Interviewer: The binder covers a surface of an ABM domain-containing protein from Actinomycetes, made mostly of proline-rich loops bordered by helices and a little strand.

The target sequence is: MSYAFTYEVPIGPDTYARIKDELGPDSPPGMILHLAHNTDQGLRYVEVWESKEAYLDFVDKRLHPVVDRVVTQALGFRPPEPPVTMLDFVDVWTGDSAA

The starting minibinder, of 94 residues, is: SYIERMKESYKELKELKKLLEEADKHPSLSKNIKLLLRYYIKQAEDLREKIEEILKNPGNYTEEEKREFVEATEKMISDMRINIKKIREILAKQ

How do they meet?

Designer: Through the binder's second and third helices. All the structures and binding outcomes here are computed predictions, not measurements. Each round mutates the best binder so far, called the template.

Interviewer: What does N32I+Q43H do?

Designer: It is predicted to destabilize the complex greatly. On binder helix 2, N32 rests against target A74, while Q43 only grazes target E8. The variant has no reliable pose, so its new contacts are unknown and neither mutation can be singled out.

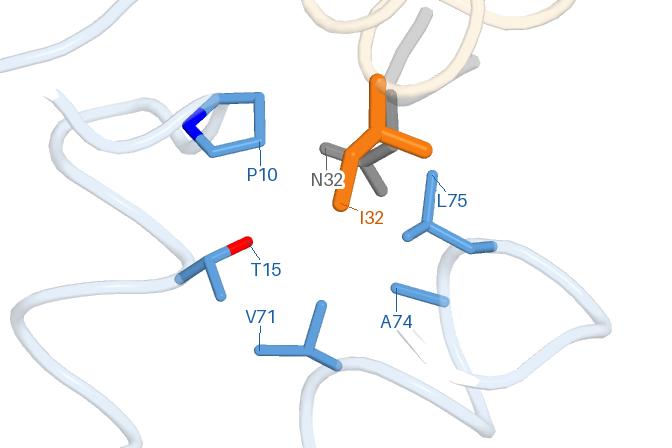
N32I, with the old side chain in gray, the new in orange, and target residues including A74 and L75 in blue. The close-ups each come from a single predicted structure, whose polar contacts are dashed; some don't hold up in repeat predictions, and the text doesn't count them.

Interviewer: And N32M+K42E?

Designer: Strong destabilization is predicted, with no trustworthy placement. Binder K42, on helix 2, lies against target Q41. Glutamate reverses its charge, while methionine removes the polar amide beside target A74. Either could matter.

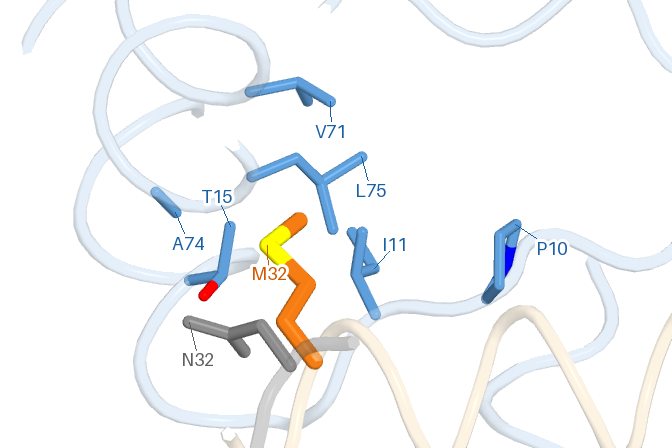
N32M beside target T15, A74 and L75.

Interviewer: How about L36P+N83D+I90K?

Designer: The complex is predicted to be far less stable, and its arrangement is unresolved. Binder L36 nestles among target P10, F77 and P79; proline probably removes that packing and distorts helix 2. On helix 3, N83D and I90K add charges by the nonpolar target P79 and F77, respectively.

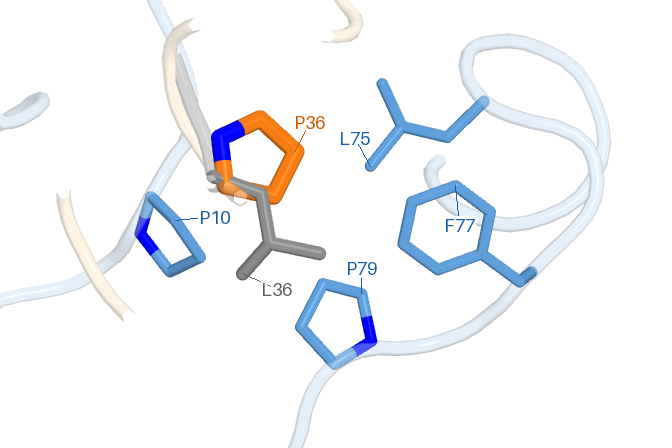
L36P among target P10, F77 and P79.

Interviewer: What comes of N32D+Y39K?

Designer: This pair is predicted to destabilize the complex severely, leaving no dependable pose. Binder Y39, on helix 2, covers target E8 and P10. Aromatic rings pack well against proline, so lysine may sacrifice a useful surface, though N32D could also contribute.

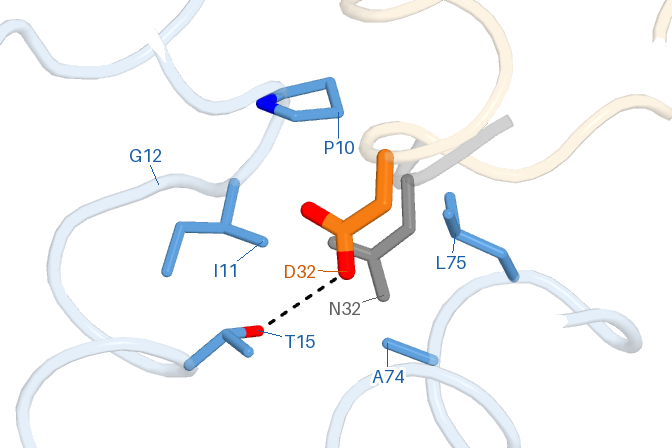
N32D near target T15, A74 and L75.

Interviewer: What about I87Y+I90W?

Designer: That is predicted to destabilize the complex. Both isoleucines sit on binder helix 3 against target F77. Larger aromatic groups might crowd its ring, but the placement is too uncertain to show that.

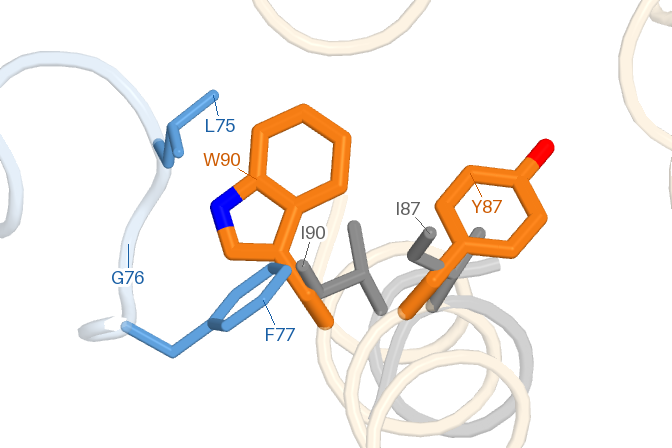
I87Y+I90W with target L75, G76 and F77.

Interviewer: And N32I+L36I+I87Y?

Designer: A large loss of stability is predicted, without a settled pose. Binder L36 and I87 both meet target F77 in the template. The replacements remain largely hydrophobic but alter branching and bulk, so shape may matter here. N32I complicates that reading.

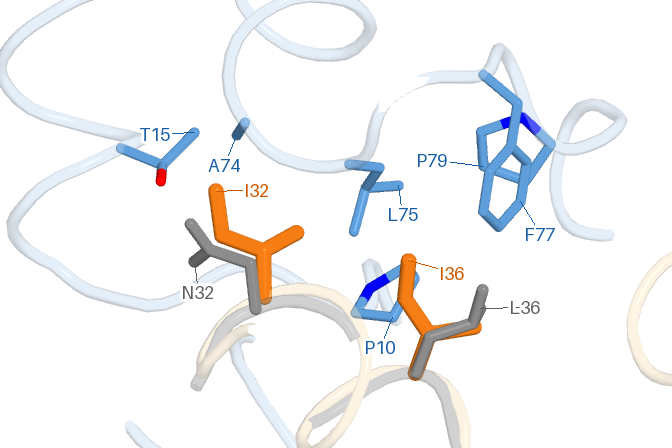
L36I and N32I, laid onto the template's pose, near target P10, A74 and F77.

Interviewer: How does K31R+L35D fare?

Designer: It is expected to destabilize the complex sharply, and the new contacts are unclear. On binder helix 2, K31 just brushes target D14, and arginine preserves its charge. L35 leans on target I11 and Q41, so putting a charged aspartate into that packing seems the likelier problem.

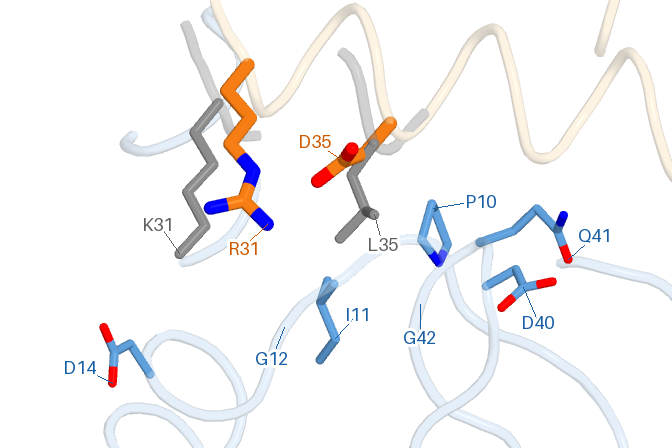
K31R+L35D beside target I11, D14 and Q41.

Interviewer: What happens with N32Y+R38S+K86Q?

Designer: The prediction is a less stable complex, with no firm placement. Tyrosine adds bulk beside target A74, serine shortens a side chain that scarcely reaches target Q41, and glutamine replaces the helix 3 lysine lying against target F77. Their effects cannot be separated.

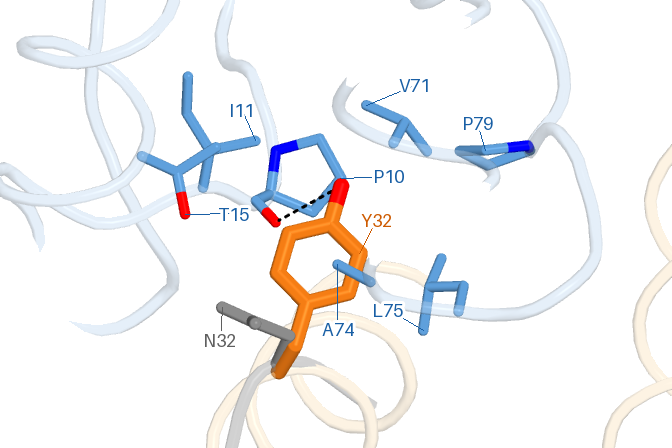
N32Y near target V71, A74 and L75.

Interviewer: And N32S+I33L+L35N?

Designer: These are predicted to destabilize the complex. The original helix 2 residues meet target A74, L75 and I11, respectively. Asparagine, like aspartate earlier, makes binder position 35 polar, which may suit target I11 poorly, but no reliable pose confirms it.

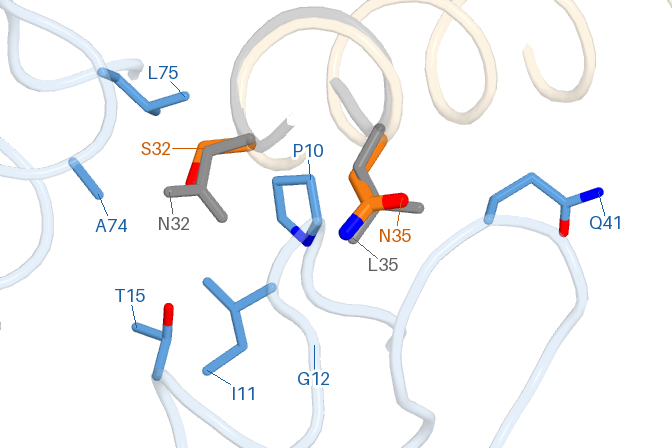
L35N and N32S with target I11, Q41 and A74.

Interviewer: What of N32I+K86F?

Designer: Predicted stability falls steeply. Both mutations put hydrophobic groups by nonpolar target residues, A74 and F77, yet the binder cannot be placed with confidence. The template's contacts do not explain this.

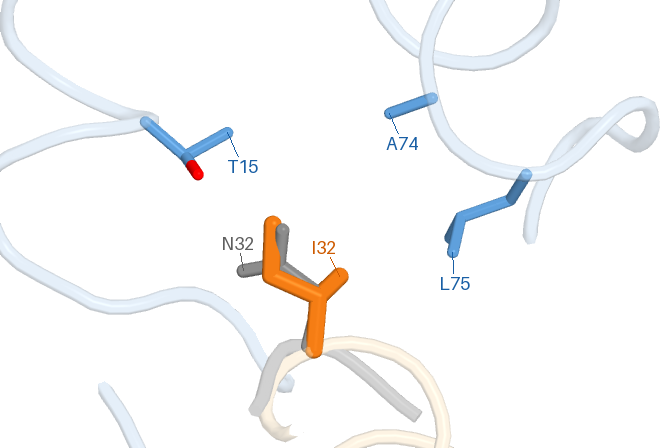
N32I beside target T15, A74 and L75.

Interviewer: And N32M+L36W?

Designer: They are predicted to destabilize the complex heavily, and the pose is uncertain. Tryptophan may be too large for the space binder L36 fills among target P10, F77 and P79, although methionine beside target A74 could share responsibility.

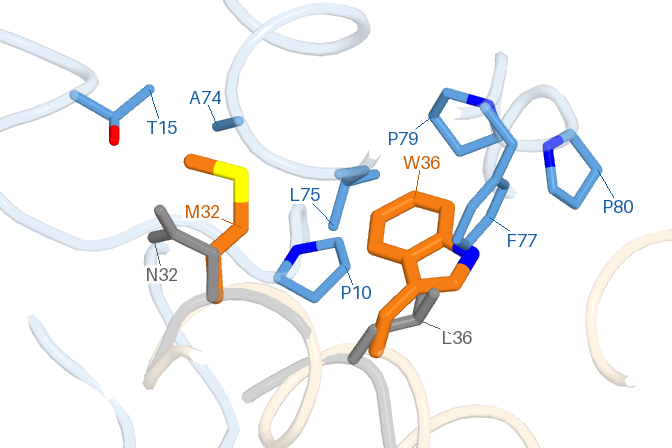
N32M+L36W with target P10, A74, F77 and P79.

Interviewer: What does N32E+K86H do?

Designer: It is predicted to stabilize the complex, and the variant becomes the template. Binder E32 still rests on target A74 and H86 on target F77, while binder N83 loses its packing against target P79. Those contacts do not explain the gain, and neither mutation can claim it alone.

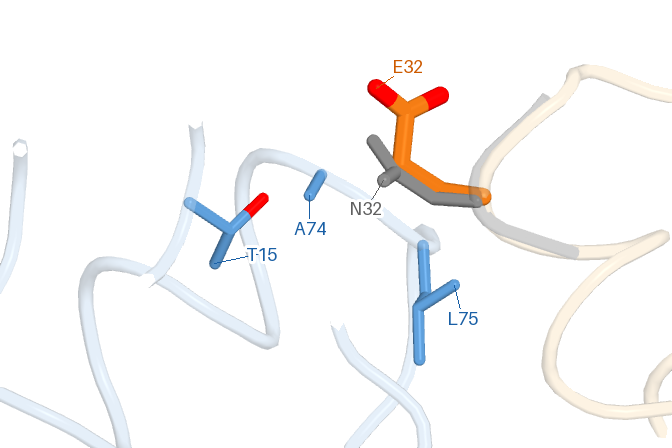
N32E near target T15, A74 and L75.

Interviewer: How about Q43M+I87Y?

Designer: The pair is predicted to destabilize the complex greatly. In this template, binder Q43 hydrogen-bonds to target E8; methionine cannot donate that bond and lies against target P83 instead. Binder Y87 hardly reaches target F77, and binder I90 loses that ring, although binder N83 gains contact with it. The template's salt bridge from binder K31 to target D14 also disappears.

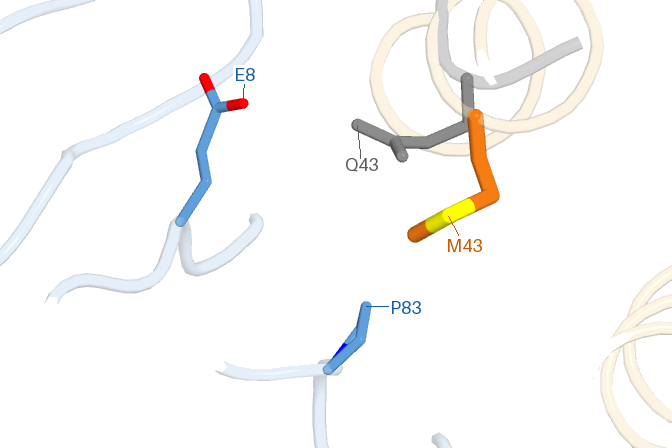
Q43M with target E8 and P83.

Interviewer: And E52K+N83S+H86K?

Designer: This set is predicted to stabilize the complex greatly and is carried forward as the template. Binder N83 only skims target F77, P79 and P80, whereas S83 packs against F77, perhaps because a smaller residue fits more closely. Binder position 86 returns to lysine, still against target F77. Position 52, on binder helix 2, has no steady target contact with either charge. Serine is a plausible contributor, but its effect is not isolated.

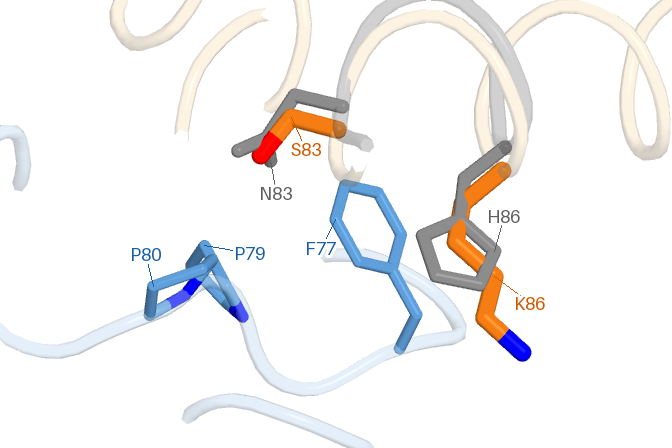
N83S and H86K beside target F77, P79 and P80.

Interviewer: What follows from L36V+D79L+I90W?

Designer: A much less stable complex is predicted. The shorter binder V36 keeps target P10 and touches L75, but gives up F77 and P79. On binder helix 3, L79 meets target P80 as aspartate does, while W90 has no lasting contact. Poorer coverage of target F77 is a likely cause.

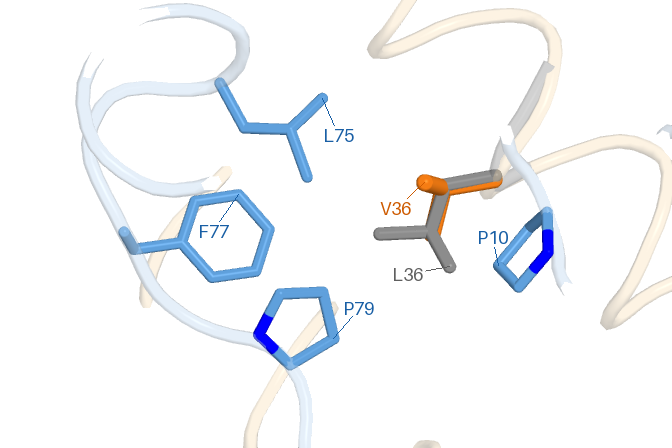
L36V among target P10, L75, F77 and P79.

Interviewer: What about E32L+L35I+I82R?

Designer: It is predicted to destabilize the complex strongly. Binder L32 adds target I11 and L75 to its A74 contact, but I35 keeps only target P10 and I11, losing Q41 and G42. On helix 3, binder R82 merely grazes target P80, where isoleucine packs. Binder L36 trades target P79 for L75, and binder K31 loses its salt bridge. The added hydrophobic contact apparently cannot compensate.

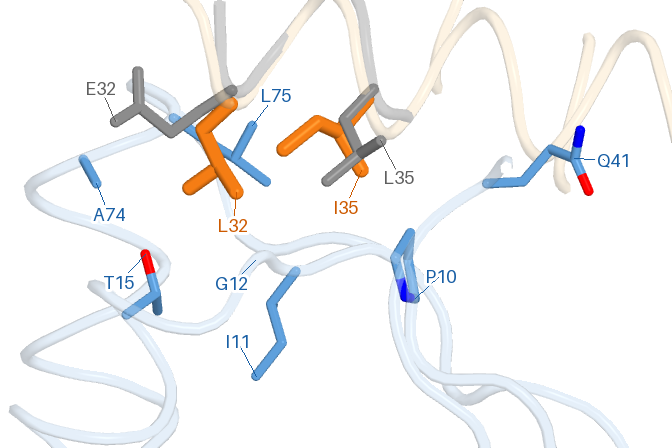
L35I and E32L near target I11, Q41, A74 and L75.

Interviewer: And E32P+D79F?

Designer: Severe destabilization is predicted. Binder P32 touches target L75 as well as A74, and F79 retains target P80. However, binder K31 loses target D14, and binder Y39 loses target E8. Proline may disturb helix 2, or the bulky phenylalanine may shift the binder.

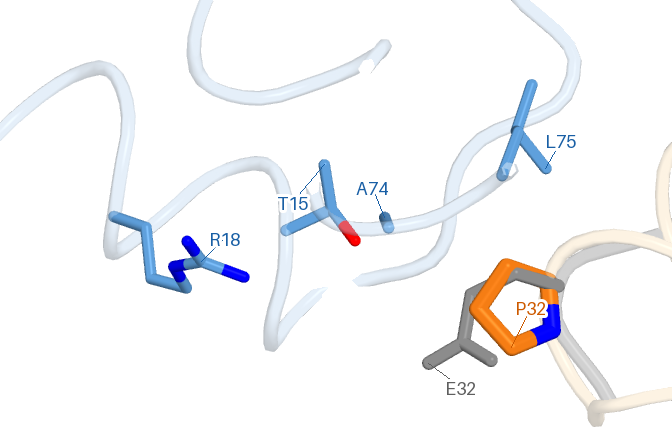
E32P with target T15, R18, A74 and L75.

Interviewer: Which design is best overall?

Designer: The one carrying N32E+E52K+N83S, predicted to form a far more stable complex than the start, with a confidently modelled interface.

Its sequence is: SYIERMKESYKELKELKKLLEEADKHPSLSKEIKLLLRYYIKQAEDLREKIKEILKNPGNYTEEEKREFVEATEKMISDMRISIKKIREILAKQ

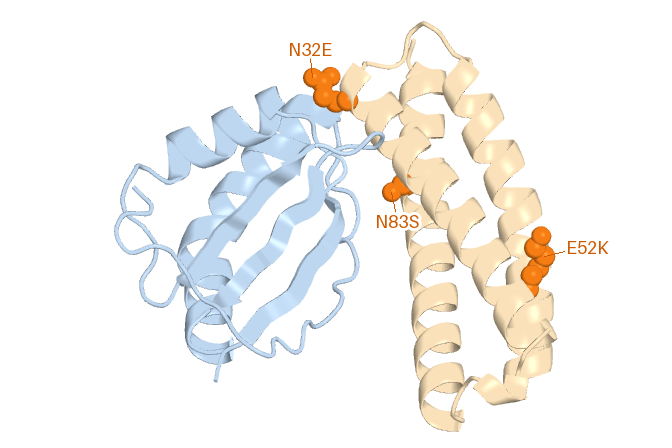
The whole final complex, with the target pale blue, the binder pale orange, and N32E+E52K+N83S as orange spheres.

Interviewer: What does this target want from a binder?

Designer: The predictions favor closely fitted aliphatic side chains around target F77, supplied by binder L36, I87 and I90, with small S83 and long K86 alongside. On helix 2, they favor leucine at 35 against target P10, I11, Q41 and G42, aromatic Y39 over target E8 and P10, and positive K31 opposite target D14. Glutamate at binder position 32 belongs to the favored combination, though no mutation is assessed alone.

Around that core, binder I33 meets target L75, binder K42 meets target Q41, and binder M76, D79 and I82 cover target P83 and P80.

The predictions disfavor combinations that put proline in helix 2, polar residues at binder position 35, a different shape at 36, or large aromatics at 87 and 90. Extra hydrophobic bulk appears less useful than preserving the fit around target F77 and the salt bridge to target D14.